The binder covers a surface of antibiotic biosynthesis monooxygenase from Gammaproteobacteria where strands run beside helices and a loop, mixing hydrophobic side chains with polar and charged ones. It is a 93-residue minibinder that meets this surface mainly through its second, third and fourth strands.

Target sequence: MLTIMATLKVKPEYLSEYLLLAKELTRETFGKRKGCLAYSFLQQRDNPTQFVLYEQWDSQDTLNHHIQWLIEKLGPAKPDGFLPQKLMDMYQDGHVNYYRVME

Starting binder: GRTLTISINAGSLEEVAALLEKEFPGMTAKELFKKARAELKARFPDSQVFGLPFKKKNAAGQTVYKVQFLLIYKDKDTDEDDVDELDVIVTEN

Predicted complex (target, then binder):
């Protein structure tokens, strides 16, 4: 199981487009994508361009299929990345944190 | 001038970090990131290598190029998915 919190800073000029995309991705992923256990975009209350994407996937394979689906939906990644470049262009900065769930 | 910052969370990545530090003076940021990806794939063939690239300005107005590399693998002893990290940051004036 992969548990992920990505801290993401959205460029101000992309904020409106990003909010629509985040709603669409949530609708199409949580309860729909095989192996998705959690999928939520969280907007910081006092800093509207700052987000956390909370994800859980039951395996590396299901995460990989989701990433491939994102590429099919949003267009190709650059050779040095793994997410669609259209999505990466909306971010000013980010960092992916990986977690182990404590029992 | 230019500054390289590397952060790792696993001892297995120290040799890659040292190699990148040695090679950095002769490379652009883009060349260094390409080298980093190639070395990670060659040294860790059982890991899936992902890079998250960012370009930004810091508070001093310097251009910052960053790639977060994630190595996703199945731990041989536990059969669980695990992740190692190498962050490569180039700051230019």

Every structure and binding effect here is computed rather than measured. Each step tests a mutation against the baseline, the best design so far.

Q: What does F54I do on the binder's second strand?

A: It is predicted to impair binding, so Phe54 stays. The phenyl ring rests on target Met88, Asp93 and Gly94, whereas isoleucine reaches only Asp93. Neighbouring binder Lys55 also loses its backbone hydrogen bond to target Gln92. A broad, flat ring probably covers this patch better than a branched chain.

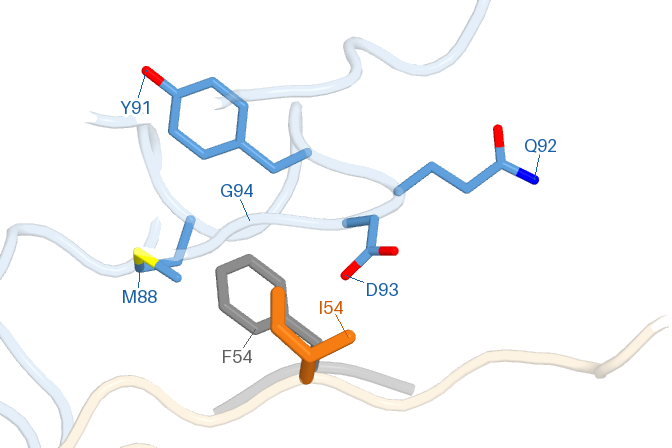
F54I near target Met88, Asp93 and Gly94, with the old side chain gray, the new one orange and target residues blue. Only one of the repeated predictions is pictured each time, with dashes for its possible hydrogen bonds; a bond that most other predictions lack is treated as absent in the text.

Q: How does F50W fare on the same strand?

A: The modelled interface improves, and Trp50 joins the baseline. It keeps phenylalanine's contacts with target Ile67 and Phe82 and adds Leu63. The larger indole appears to fill this hydrophobic patch more completely.

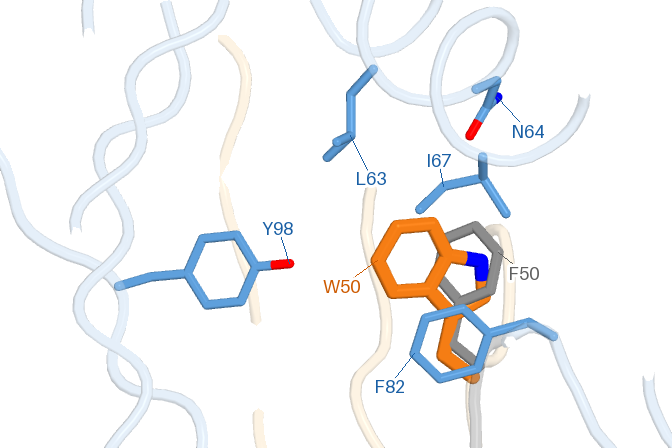
F50W beside target Leu63, Ile67 and Phe82.

Q: What about D81E, on the fourth strand?

A: Predicted binding is about the same, and Asp81 remains. Both acids lie against target Leu2. The longer glutamate trades a hydrogen bond to the target backbone at Met1 for one at Gln60, and also contacts Ser59 and Gln60. These changes may roughly cancel.

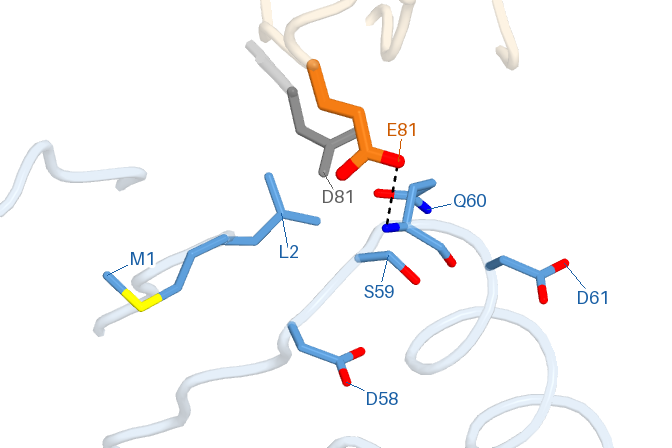
D81E among target Met1, Leu2, Ser59 and Gln60.

Q: One position along, what follows from D82Y?

A: The calculation has no clear preference, so Asp82 stays. Its salt bridge to target Arg100 disappears, and tyrosine finds no lasting partner. Among other shifts, binder Arg37 gains a salt bridge to target Asp80.

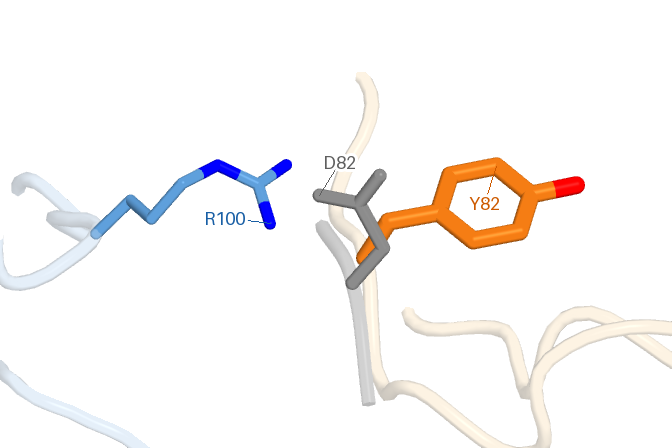
D82Y with target Arg100.

Q: And D82G?

A: Predicted binding again holds level, leaving the baseline as it is. Glycine likewise gives up target Arg100, with no new contact in return, which suggests that this salt bridge contributes little.

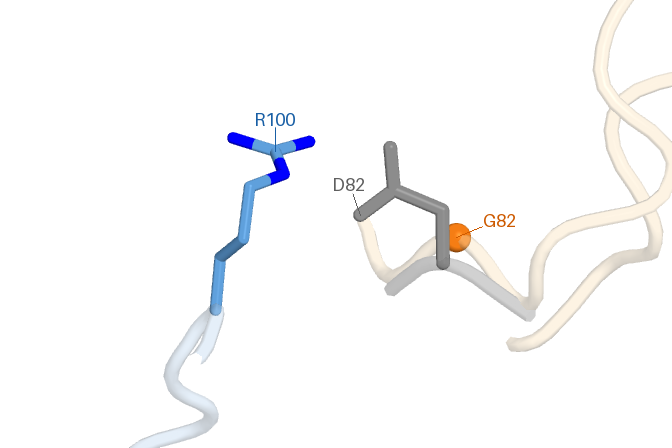
D82G with target Arg100.

Q: What happens with K56R, on the second strand?

A: The modelled interface is essentially unchanged, and Lys56 is retained. Either positive side chain lies against target Asp93 and forms a salt bridge with it.

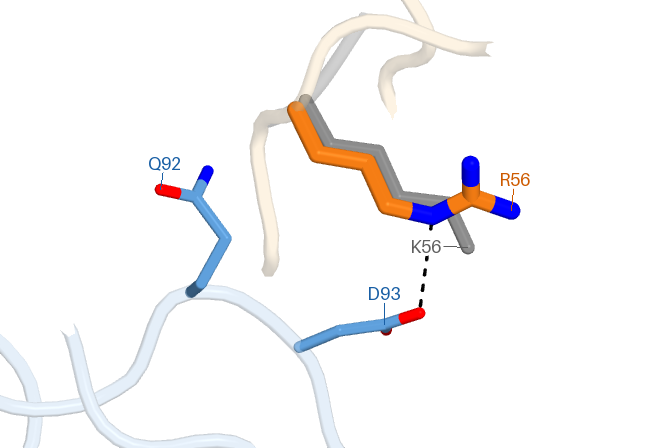
K56R beside target Gln92 and Asp93.

Q: How does the third strand take Q68D?

A: The mutation is strongly disfavored by the calculation and is dropped. Binder Gln68 lies across target His95 and Val96, hydrogen bonding to the histidine and to the valine's backbone. Aspartate keeps only the His95 bond. Both its shorter reach and its negative charge may be responsible.

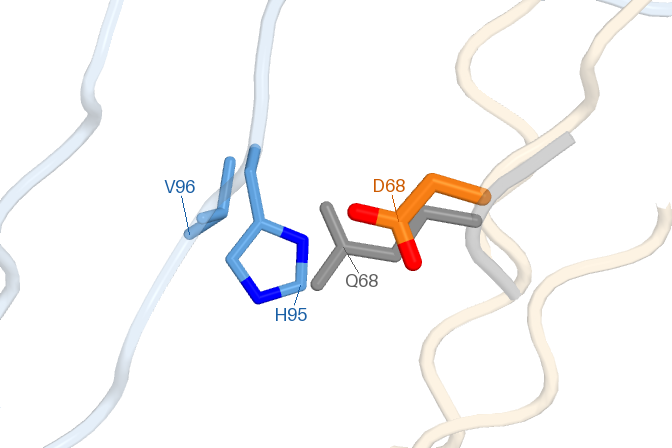
Q68D against target His95 and Val96.

Q: Back on the second strand, what does F54T do?

A: It is predicted to destabilize the complex greatly, so Phe54 stays. Threonine touches target Asp93 but loses Met88 and Gly94. A small polar side chain seems a poor substitute for the ring's surface.

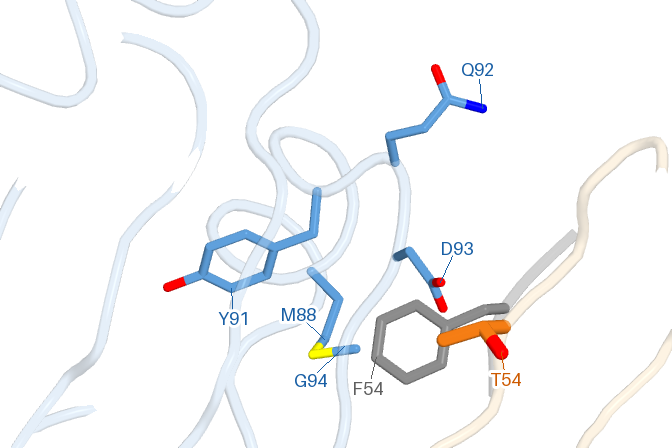
F54T near target Met88, Asp93 and Gly94.

Q: What comes of A10S, in a binder loop?

A: The step is neutral in the calculation and is not kept. Neither alanine nor serine makes a persistent target contact, so the added hydroxyl presumably has nothing to offer the interface.

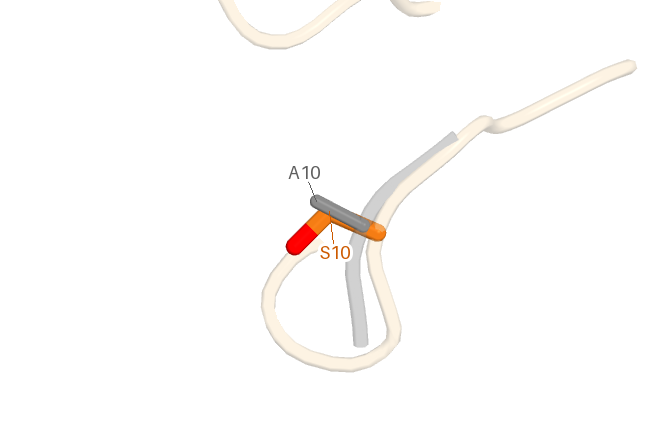
A10S, with no target residue close enough to draw.

Q: What does Q68E do on the third strand?

A: The modelled interface deteriorates sharply, and Gln68 remains. Glutamate preserves the packing on target His95 and Val96 and the bond to Val96's backbone, losing just the hydrogen bond to His95. Length alone is therefore insufficient. An amide can donate hydrogen bonds where a carboxylate cannot, and partly burying a charge may be costly.

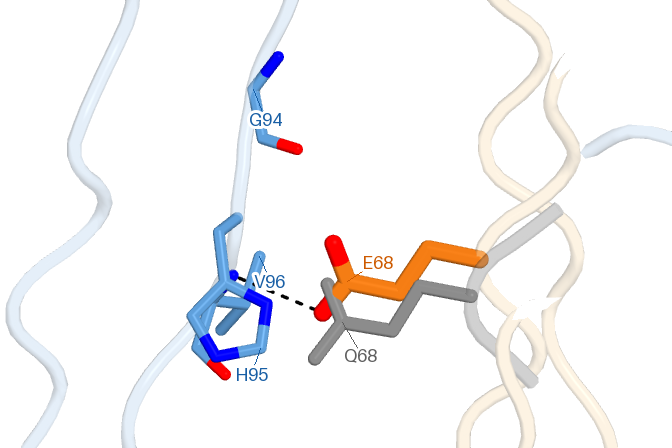
Q68E against target Gly94, His95 and Val96.

Q: How does K56A compare with the baseline?

A: Predicted binding hardly moves, and Lys56 stays. Alanine loses the packing and salt bridge with target Asp93 and only grazes Gln92. That bridge looks dispensable, perhaps because binder Lys66 also pairs with target Asp93.

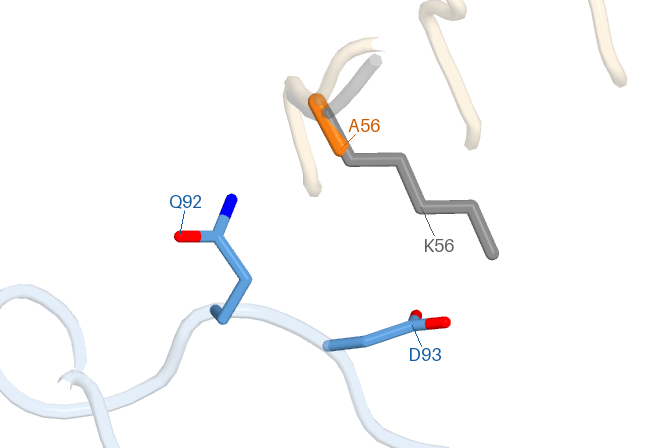
K56A beside target Gln92 and Asp93.

Q: What about W50Y, on the second strand?

A: It is disfavored by the calculation, so Trp50 is retained. Tyrosine still meets target Ile67 and Phe82 and hydrogen bonds to Asn64, but misses Leu63. Binder Gln48 also loses its bonds to target Gln60 and Asn64. The new polar contact apparently does not repay these losses.

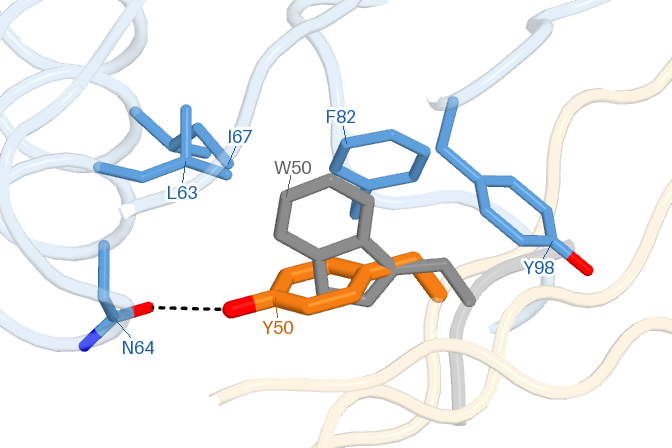
W50Y among target Leu63, Asn64, Ile67 and Phe82.

Q: Where does Q68T lead?

A: It is predicted to impair binding severely and is discarded. Threonine merely brushes target Gly94, with none of glutamine's packing or hydrogen bonds at His95 and Val96. Although neutral, it is probably too short to take the amide's place.

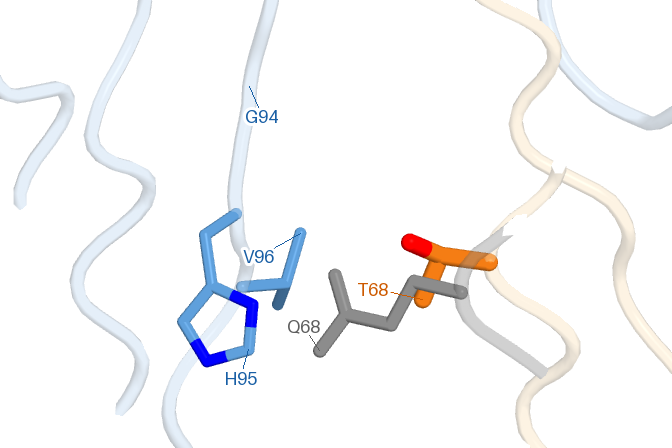
Q68T near target Gly94, His95 and Val96.

Q: What is the effect of F54N?

A: The modelled interface deteriorates greatly, and Phe54 stays. Asparagine holds none of the ring's contacts with target Met88, Asp93 and Gly94, and binder Lys66 loses its salt bridge to target Asp93. A small amide seems ill suited to this packing role.

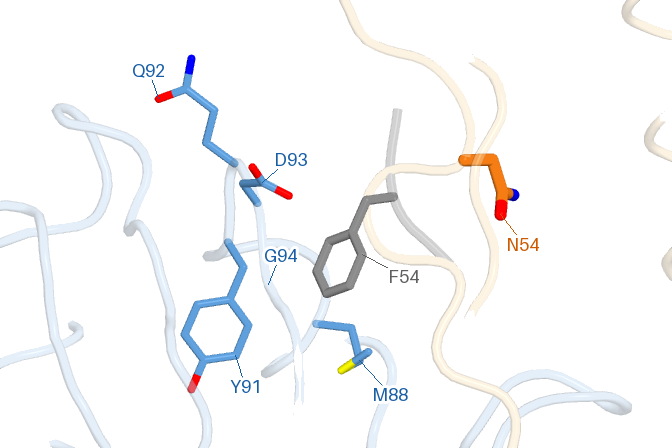
F54N near target Met88, Asp93 and Gly94.

Q: And F54G?

A: It is predicted to destabilize the complex markedly, so the baseline stands. Without a side chain, glycine leaves the same target patch uncovered. No contacts are lost elsewhere, which points to the missing ring, though glycine may also loosen the strand.

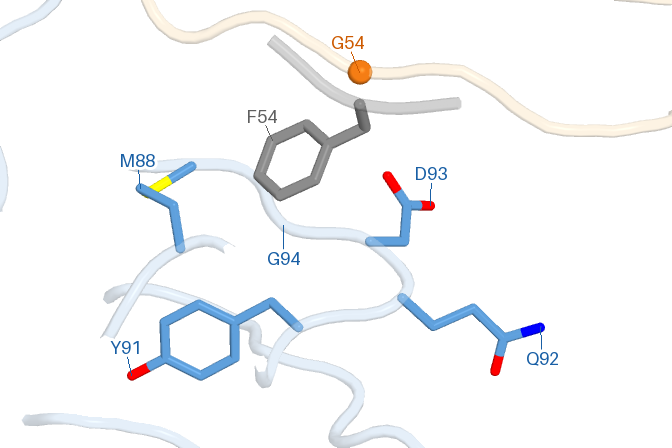
F54G with target Met88, Asp93 and Gly94.

Q: What does G51S do, also on the second strand?

A: Predicted binding is much the same, and Gly51 remains. Glycine skims target Phe82, while serine hydrogen bonds to the backbone of target Asp80. That bond may simply replace one with water.

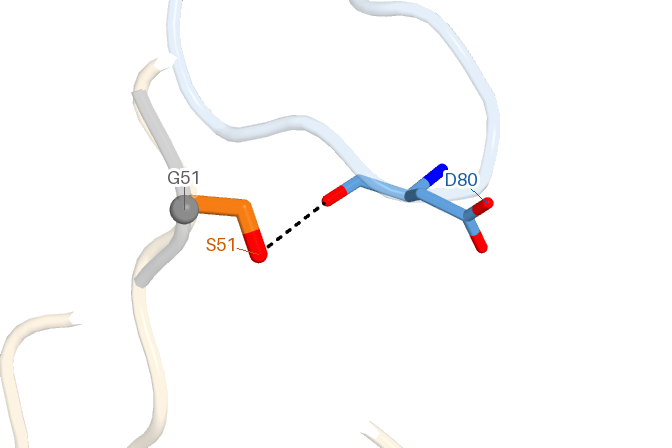
G51S beside target Asp80.

Q: How does E85N fare on the fourth strand?

A: It is predicted to improve binding, and Asn85 enters the baseline. Glutamate hydrogen bonds to target His95, which asparagine scarcely reaches. Binder Asp81 gains packing on target Gln60, but other contacts vanish, including binder Gln68's bond to target His95. Removing a charge from an acidic strand might help, but the contacts do not explain the gain.

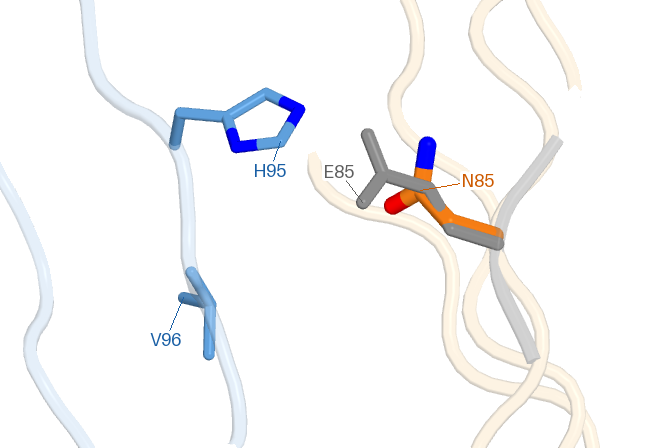
E85N near target His95 and Val96.

Q: What happens with F54L?

A: It is heavily disfavored by the calculation, so Phe54 stays. In this baseline the ring contacts target Met88, Tyr91, Gln92, Asp93 and Gly94, and leucine loses Tyr91 and Gln92. Hydrophobicity alone seems insufficient without the ring's breadth.

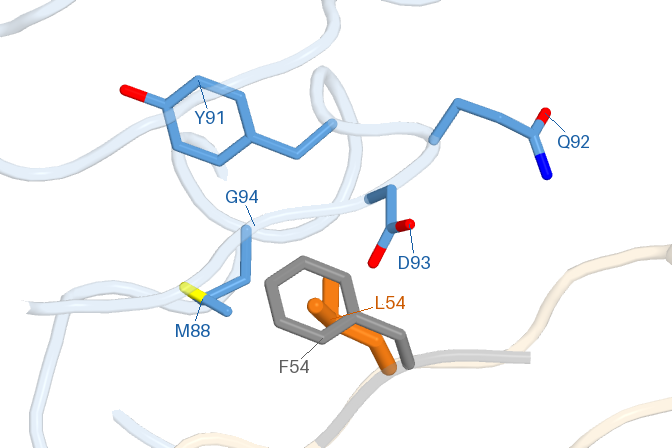
F54L among target Met88, Tyr91, Gln92, Asp93 and Gly94.

The best design overall carries F50W/E85N. The calculation strongly favors it over the start and predicts its interface with confidence.

Final binder: GRTLTISINAGSLEEVAALLEKEFPGMTAKELFKKARAELKARFPDSQVWGLPFKKKNAAGQTVYKVQFLLIYKDKDTDEDDVDNLDVIVTEN

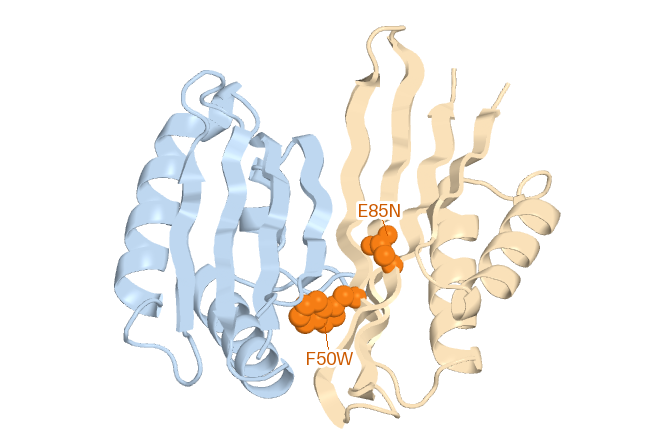
The final complex, with the target pale blue, the binder pale orange and the F50W/E85N side chains as orange spheres.

For this target, the predictions favor two aromatic side chains on the binder's second strand: tryptophan at 50 against target Leu63, Ile67 and Phe82, and phenylalanine at 54 over target Met88 and the stretch from Tyr91 to Gly94. On the third strand they favor glutamine at 68, a neutral amide long enough to lie on target His95 and bond to Val96's backbone. At binder position 85, asparagine is preferred to glutamate for reasons that remain unclear.

Binder Arg37, Gln48, Leu52, Lys66, Leu70, Ile72, Val83 and Asp87 also contact the target, but their importance is untested. Binder positions 10, 51, 56, 81 and 82 tolerate the mutations tried. The predictions argue against smaller, nonaromatic residues at 54, acidic or shorter ones at 68, and tyrosine in place of Trp50, and they give no reason to assume that an extra hydrogen bond or salt bridge will help.